A phenylalanine on a loop of this acylphosphatase is the most distinctive feature of the site, which also includes a second loop and a helix bearing aromatic and charged side chains. The binder is a nanobody. Every structure and binding effect here is a computed estimate, untested by experiment.

Target: MKNIVRIRIRITGRVQGVGFRYFVRDAARKYYIKGLVKNNSDGSLEIDAESTRTNILSFIEEIKRGPAFSKVDQCETAVQEKTKGYSAFRVE

Starting nanobody: QVQLQESGGGLVQAGGSLRLSCAASERLSSLDAVGWFRQAPGREREFLAQIRISNGRAYYAESVKDRTTISRDNAKNTVYLEMNNLNADDTGIYFCAAKGYDPSNSRVSTEYWGQGTQVTVSS

Predicted complex (target, then binder):
Amino acid sequence: MKNIVRIRIRITGRVQGVGFRYFVRDAARKYYIKGLVKNNSDGSLEIDAESTRTNILSFIEEIKRGPAFSKVDQCETAVQEKTKGYSAFRVE
Amino acid sequence: QVQLQESGGGLVQAGGSLRLSCAASERLSSLDAVGWFRQAPGREREFLAQIRISNGRAYYAESVKDRTTISRDNAKNTVYLEMNNLNADDTGIYFCAAKGYDPSNSRVSTEYWGQGTQVTVSS
């Protein structure tokens, strides 16, 4: 059985207003990630992601690059104790 | 290296549409992405839309996505922005921008900017 892990990811920089949430959705589709992405009020981007560790690592590499006109300053991750069992990836 | 020329700005009545063109001095296929931004007086430049040249995939700012279309014409080396249902908040200078590669280092991404075109929305 493959282990599904849940990781929360926070991205800072020029990351709102540049189409980043839709970029993340596409990356999630590519790497079989379930979860969600939203804009935080402090200007950062929040992602809650569930998949195998391998898929999540590939996903994180892609979102660190971002869409063409973004600038990623930091990408913070935190492994969560429990999964939520997401069935799809949502943009909020 | 790459030069971008915006056209199609001017005076538009509220409720009308704008149709902007961004002509590139080189083949579009040599670029990664082209985007549109705008700057209203006294405000920061804001992202409107971008299109990836290789596959035509578009991304839009949330505030304009329901009334805006970005598209490309590779044969004319031109990217277009269409925006409908304009209002006074759409007044500003509209800029085309492109992401390409440094000819001396293909891993380095370079930004190119046009001079901008004024759009003024009258009520």

Numbering runs sequentially along each chain rather than following an antibody scheme. At the start, the binder's Phe37, Gln50, Ala97 and Lys99 surround the target's Phe69, while the binder's Tyr59 lies against the helix. Every mutation is in the binder, and each trial is compared with the parent, the best design so far.

## Trial 1

Q: Gly35 grazes the target's Phe69, Ala97 rests on it, and Lys99 touches both it and Ala68. Would we expect Gly35→Asp, Ala97→Tyr and Lys99→Asp to weaken binding?

A: Yes, much weaker binding is expected, with no reliable pose. Acids and extra bulk probably suit this nonpolar contact poorly.

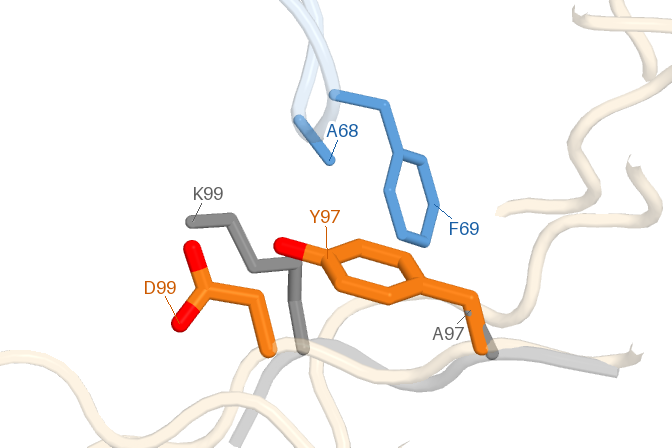
Lys99→Asp and Ala97→Tyr, overlaid on the parent's pose near Ala68 and Phe69, with old side chains gray, new ones orange and target residues blue. In every panel, a dashed line is a polar contact in that particular model; some don't hold up in repeat predictions, and the text doesn't count them.

## Trial 2

Q: Val34 brushes the target's Phe69, Gln50 leans on it, and Asn105 makes no steady contact. Before we order Val34→Ile, Gln50→Glu and Asn105→Asp, do they hurt binding?

A: No, they are predicted to help, and this becomes the parent. Glu50 lies against the target's Pro67, Ala68 and Phe69 and hydrogen-bonds to the backbone of the latter two, although the binder's Lys65 loses its hydrogen bond to Tyr22. A carboxylate accepts backbone hydrogen bonds well, making Glu50 a plausible but unisolated cause.

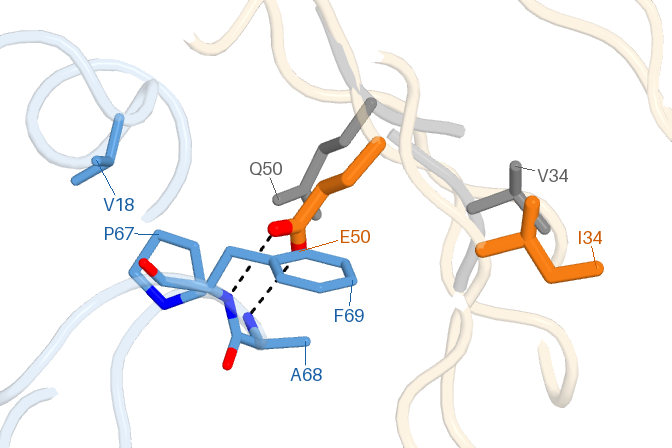
Gln50→Glu and Val34→Ile beside the target's Val18, Pro67, Ala68 and Phe69.

## Trial 3

Q: Ile34 and Gly35 both skim the target's Phe69. What is the verdict on Ile34→Val with Gly35→Leu?

A: Unfavorable: predicted binding is far weaker, and no convincing pose emerges. The starting design accommodates Val34, so suspicion falls on leucine crowding the space that glycine leaves.

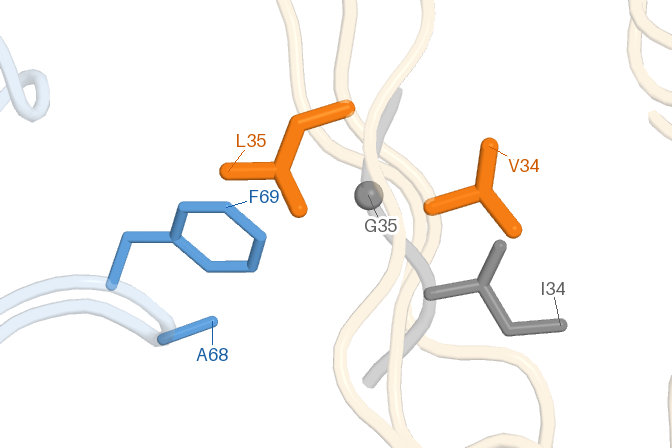
Gly35→Leu and Ile34→Val near the target's Ala68 and Phe69.

## Trial 4

Q: Glu50 holds the target's Pro67–Phe69 loop, while Pro103 has no lasting contact. Are Glu50→Gln and Pro103→Gly harmful or helpful?

A: Harmful, in the model. Gln50 keeps only the contact with Phe69. The lost backbone hydrogen bonds may matter, though glycine could also loosen CDR3.

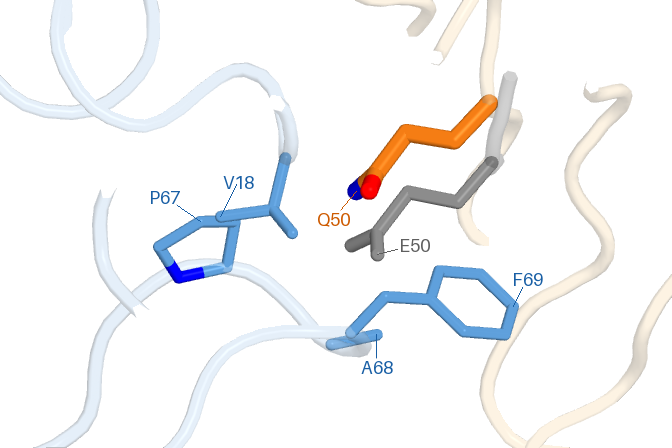
Glu50→Gln beside the target's Val18, Pro67, Ala68 and Phe69.

## Trial 5

Q: Arg52 hydrogen-bonds to the target's Gly66 backbone, and Ala97 and Lys99 flank Phe69. How do Arg52→Phe, Ala97→Leu and Lys99→Trp change affinity?

A: Predicted affinity drops sharply, leaving no dependable pose. Phenylalanine cannot supply that hydrogen bond, and the other replacements may overfill the space around Phe69.

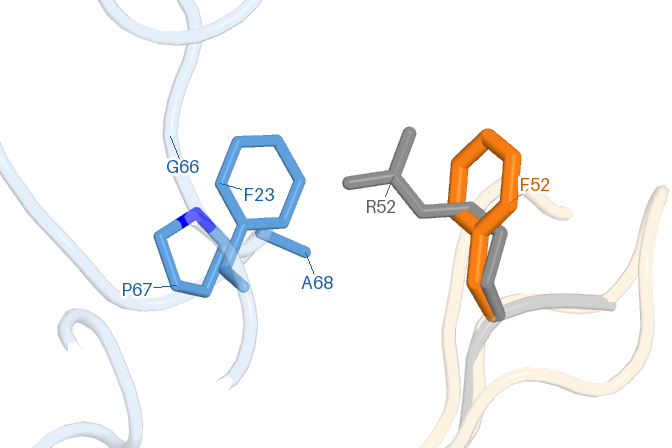
Arg52→Phe, overlaid on the parent's pose near the target's Phe23, Gly66, Pro67 and Ala68.

## Trial 6

Q: Tyr59 covers the target's Gly19, Tyr22 and Phe23 and hydrogen-bonds to Asp26. Ala33 skims Ala68 and Phe69, and Ala97 meets Phe69. What happens to predicted affinity with Ala33→Leu, Tyr59→Val and Ala97→Gly?

A: It falls steeply, and the complex is left uncertain. Valine offers neither tyrosine's broad ring nor its hydroxyl, which may explain part of the loss.

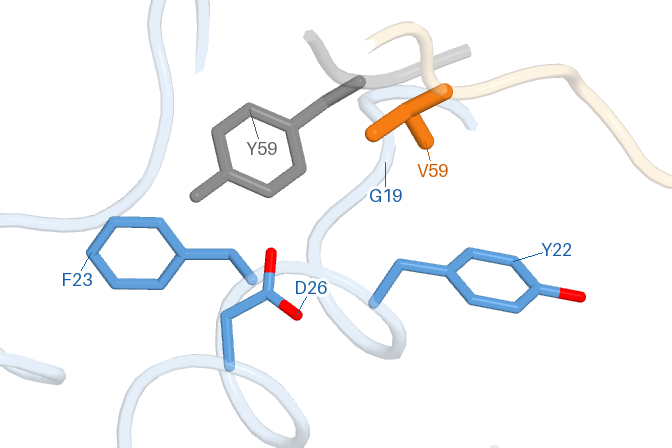
Tyr59→Val beside the target's Gly19, Tyr22, Phe23 and Asp26.

## Trial 7

Q: Ala33 and Glu111 lightly touch the target's Phe69, and Ala97 sits against it. Should Ala33→Val, Ala97→Phe and Glu111→Met bind less well?

A: Yes, far weaker binding is anticipated, without a credible pose. Added hydrophobic surface probably needs room that this spot lacks.

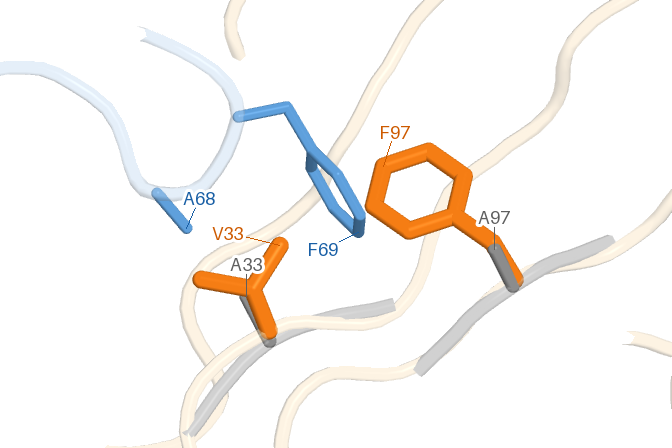
Ala33→Val and Ala97→Phe, overlaid on the parent's pose near the target's Ala68 and Phe69.

## Trial 8

Q: Asp32 grazes the target's Ala68, Arg52 hydrogen-bonds to Gly66, and Lys99 contacts Ala68 and Phe69. Would ordering Asp32→Trp, Arg52→Ile and Lys99→Arg cost us binding?

A: Yes, modeled binding suffers, and the pose shifts. Trp32 settles on Ala68, Ile52 only brushes it, and Arg99 bonds to its backbone but approaches the like-charged Arg14. The binder's Glu50 and Tyr59 lose hydrogen bonds to Phe69 and Asp26, respectively, which may outweigh the new contacts.

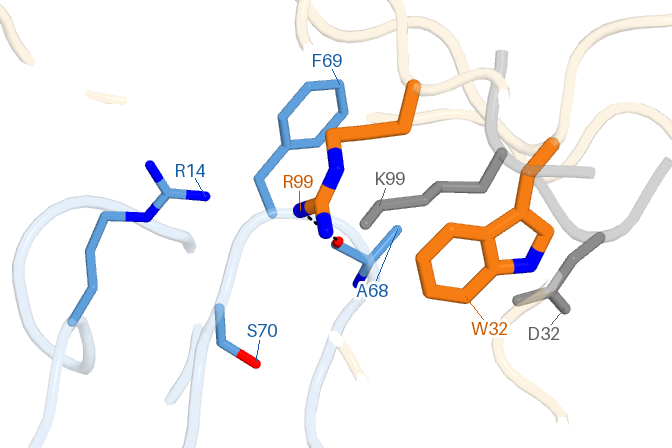
Lys99→Arg and Asp32→Trp near the target's Arg14, Ala68, Phe69 and Ser70.

## Trial 9

Q: Gly35 borders the target's Phe69, Glu50 grips its loop, and Tyr59 lies on the helix. What is the verdict on Gly35→Ala, Glu50→Ala and Tyr59→Met?

A: Unfavorable: much weaker predicted binding and no trustworthy pose. Removing hydrogen-bonding groups from both loop and helix contacts is a likely reason.

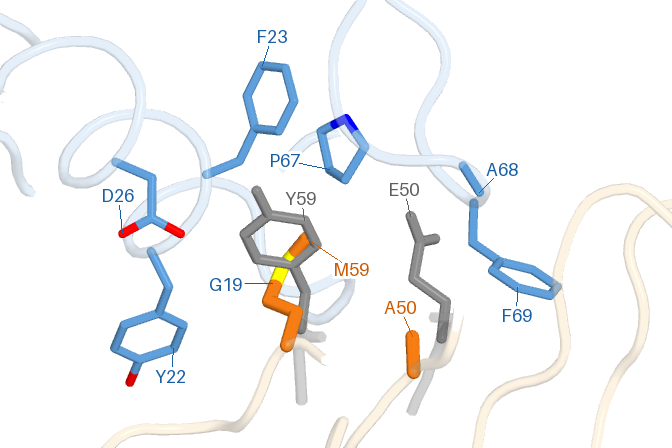
Tyr59→Met and Glu50→Ala facing the target's Tyr22, Phe23, Asp26 and Pro67–Phe69.

## Trial 10

Q: Leu31 in CDR1 and Tyr101 and Ser106 in CDR3 make no steady target contact. Are Leu31→Ile, Tyr101→Leu and Ser106→Pro harmful or helpful?

A: Very helpful, by prediction, and this becomes the parent. The new residues also stay clear of the target, so contacts do not explain the gain. Proline might stiffen CDR3, but that is conjecture.

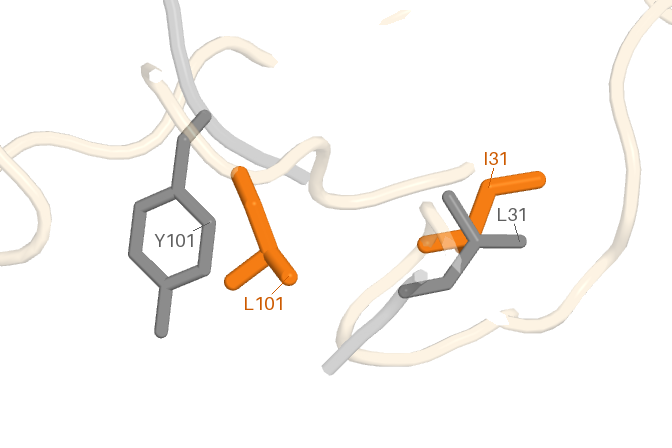
Leu31→Ile and Tyr101→Leu, with no target residue close enough to draw.

## Trial 11

Q: Ile34 skims the target's Phe69, Glu50 bonds to its loop, and Pro106 stays clear. How do Ile34→Val, Glu50→Gln and Pro106→Val change affinity?

A: They are predicted to lower it greatly. Gln50 retains only Phe69, the binder's Phe47 leaves that ring, and its Glu62 loses a salt bridge to the target's Arg21. Losing the proline may contribute too.

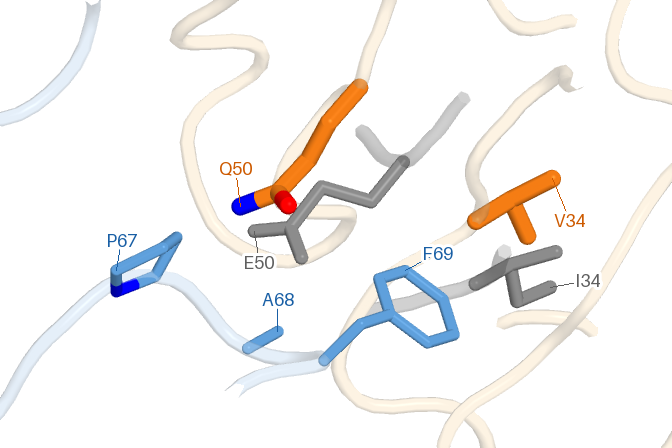
Glu50→Gln and Ile34→Val beside the target's Pro67, Ala68 and Phe69.

## Trial 12

Q: Glu50 holds the target's loop backbone, Tyr59 hydrogen-bonds to Asp26, and Glu111 brushes Phe69. What do Glu50→Tyr, Tyr59→Lys and Glu111→Tyr do to predicted affinity?

A: It plunges, and no pose is reliable. Tyrosine may be too bulky at 50, while lysine could pair with Asp26 but lacks a ring for the helix's aromatics.

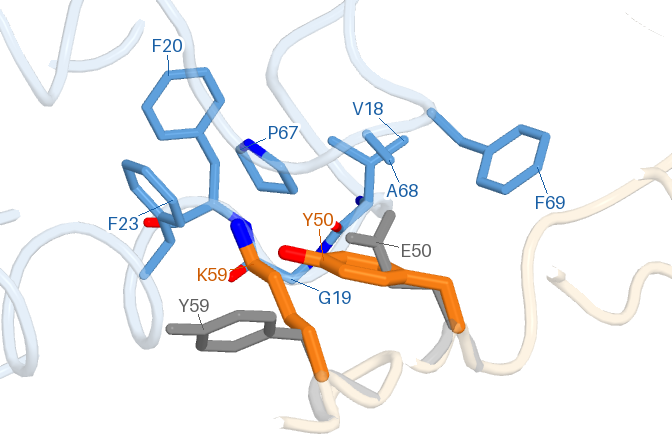
Glu50→Tyr and Tyr59→Lys, overlaid on the parent's pose near the target's Val18–Phe20, Phe23 and Pro67–Phe69.

## Trial 13

Q: Glu50 and Lys99 contact the target's Ala68 and Phe69, and Arg57 forms a salt bridge with Asp26. Would we anticipate weaker binding from Glu50→Asp, Arg57→Gln and Lys99→Tyr?

A: Yes, far weaker binding is expected, with the pose unresolved. Aspartate keeps the charge but may not reach the backbone, and glutamine cannot form the salt bridge.

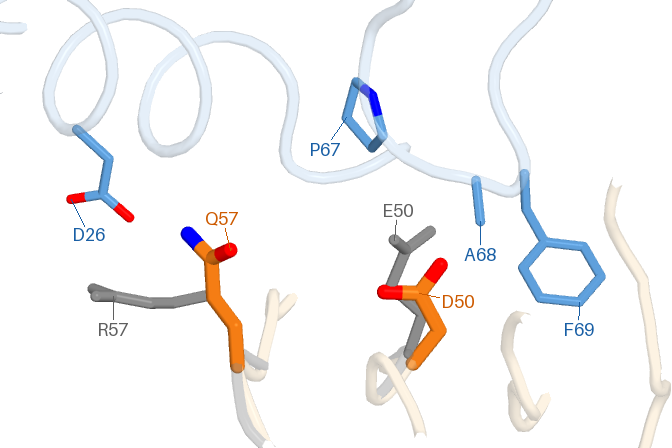
Glu50→Asp and Arg57→Gln, overlaid on the parent's pose near the target's Asp26 and Pro67–Phe69.

## Trial 14

Q: Gly35 and Glu111 graze the target's Phe69, and Arg57 pairs with Asp26. Before we order Gly35→Lys, Arg57→Glu and Glu111→Tyr, do they hurt?

A: Yes, predicted binding suffers badly, and no firm pose appears. Glu57 would probably repel Asp26, and Lys35 may crowd Phe69.

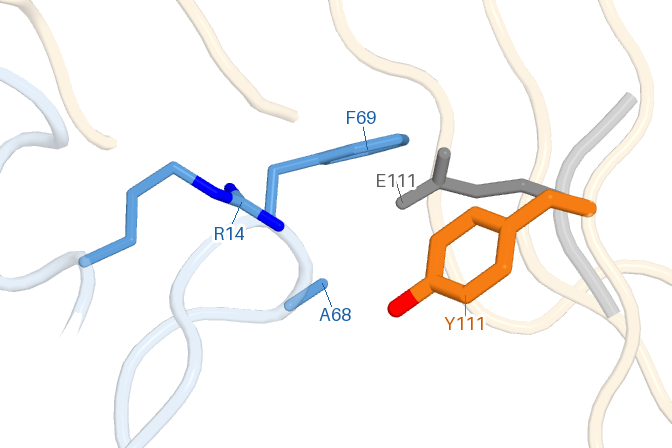
Glu111→Tyr, overlaid on the parent's pose near the target's Arg14, Ala68 and Phe69.

## Trial 15

Q: Ala33 and Arg52 lightly touch the target's Ala68, and Tyr59 spans Tyr22, Phe23 and Asp26. What is the verdict on Ala33→Ile, Arg52→Gln and Tyr59→Ile?

A: Unfavorable: computed binding is much weaker, with no convincing pose. Tyr59 makes the most substantial contacts of the three, so its loss is the leading suspect.

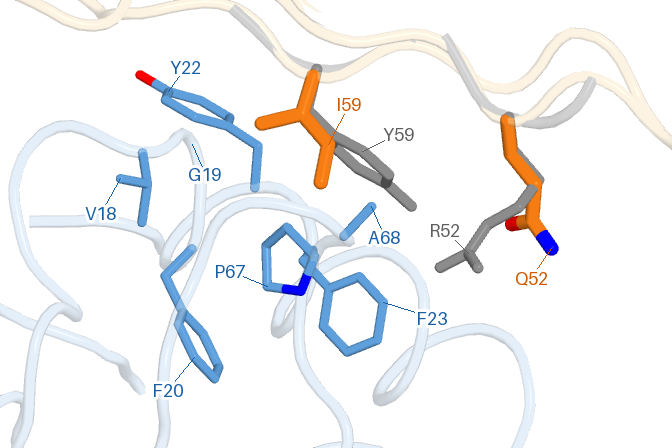
Tyr59→Ile and Arg52→Gln, overlaid on the parent's pose near the target's Tyr22, Phe23, Pro67 and Ala68.

## Trial 16

Q: Asn55 has no lasting target contact, and Ala98 skims the target's Phe69. Are Asn55→Asp and Ala98→Tyr harmful or helpful?

A: Helpful, in the model, and this becomes the parent. Neither gains contacts, so the effect may be indirect. The binder's Lys99 trades packing on Ala68 for a backbone hydrogen bond, and its Glu111 forms a salt bridge with Arg14, although its Arg57 nears the like-charged Arg25.

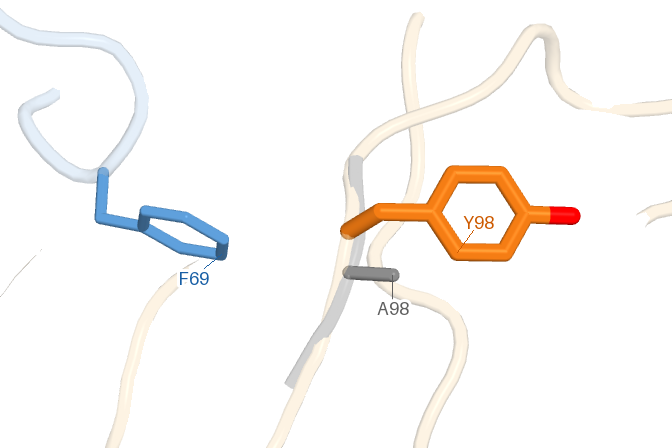
Ala98→Tyr near the target's Phe69.

## Trial 17

Q: Glu50 grips the target's Pro67–Phe69, Tyr98 brushes Phe69, and Asp105 stays clear. How do the reversions Glu50→Gln, Tyr98→Ala and Asp105→Asn change affinity?

A: Predicted affinity falls a long way. Gln50 touches only Phe69, the binder's Phe47 leaves that ring, and its Tyr59 no longer packs against Asp26. A looser hold on the loop probably contributes.

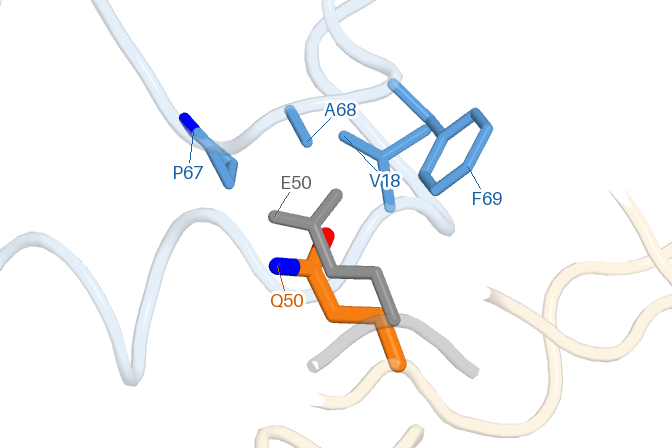
Glu50→Gln beside the target's Val18, Pro67, Ala68 and Phe69.

## Trial 18

Q: Glu50 holds the same target loop, while Leu101 and Pro106 make no steady contact. How does predicted affinity respond to Glu50→Gln, Leu101→Trp and Pro106→Tyr?

A: It falls sharply. Here Gln50 keeps the backbone hydrogen bonds, so their loss cannot explain every glutamine result. It does lose Pro67, and the binder's Lys99 loses its bond to Ala68. The new aromatics stay off the target but might reshape CDR3.

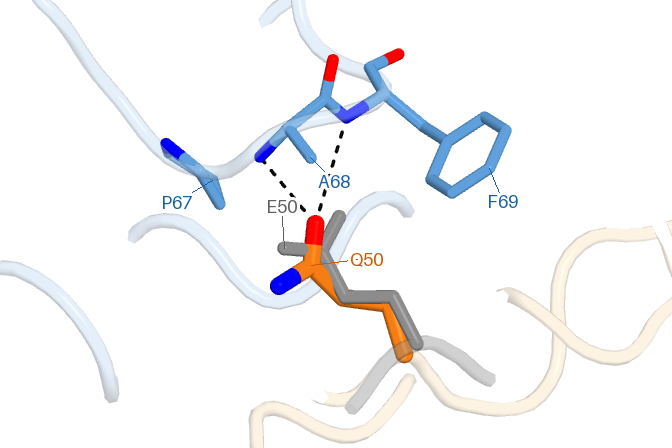
Glu50→Gln beside the target's Pro67, Ala68 and Phe69.

## What the predictions favor

The best design comes from trial 16 and carries the mutations of trials 2, 10 and 16. It has a confidently modeled interface and is predicted to bind far better than the starting nanobody.

Final nanobody: QVQLQESGGGLVQAGGSLRLSCAASERLSSIDAIGWFRQAPGREREFLAEIRISDGRAYYAESVKDRTTISRDNAKNTVYLEMNNLNADDTGIYFCAYKGLDPSDPRVSTEYWGQGTQVTVSS

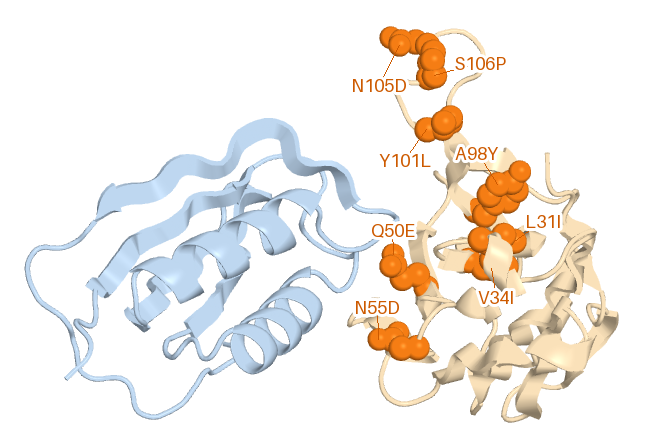
The final complex, with the target pale blue, the binder pale orange and side chains that differ from the start as orange spheres.

The predictions favor enclosing the target's Phe69 with the binder's aromatic Phe37 and Phe47, small Ala97, and long Lys99 and Glu111. Glutamate is preferred at 50, where it reaches Pro67 and accepts hydrogen bonds from the loop backbone. Against the helix, they favor Tyr59, with its ring on the target's Tyr22 and Phe23 and its hydroxyl at Asp26. The binder's Arg57, Glu62 and Glu111 supply opposite charges for the target's Asp26, Arg21 and Arg14, respectively.

The predictions disfavor enlarging the binder's Ala33, Gly35 or Ala97, replacing Glu50, Tyr59 or Lys99, and removing the positive charge at 57. They favor keeping Ile31, Tyr98, Leu101 and Pro106 despite little or no target contact. Because every trial combines mutations, these preferences for individual positions remain inferences.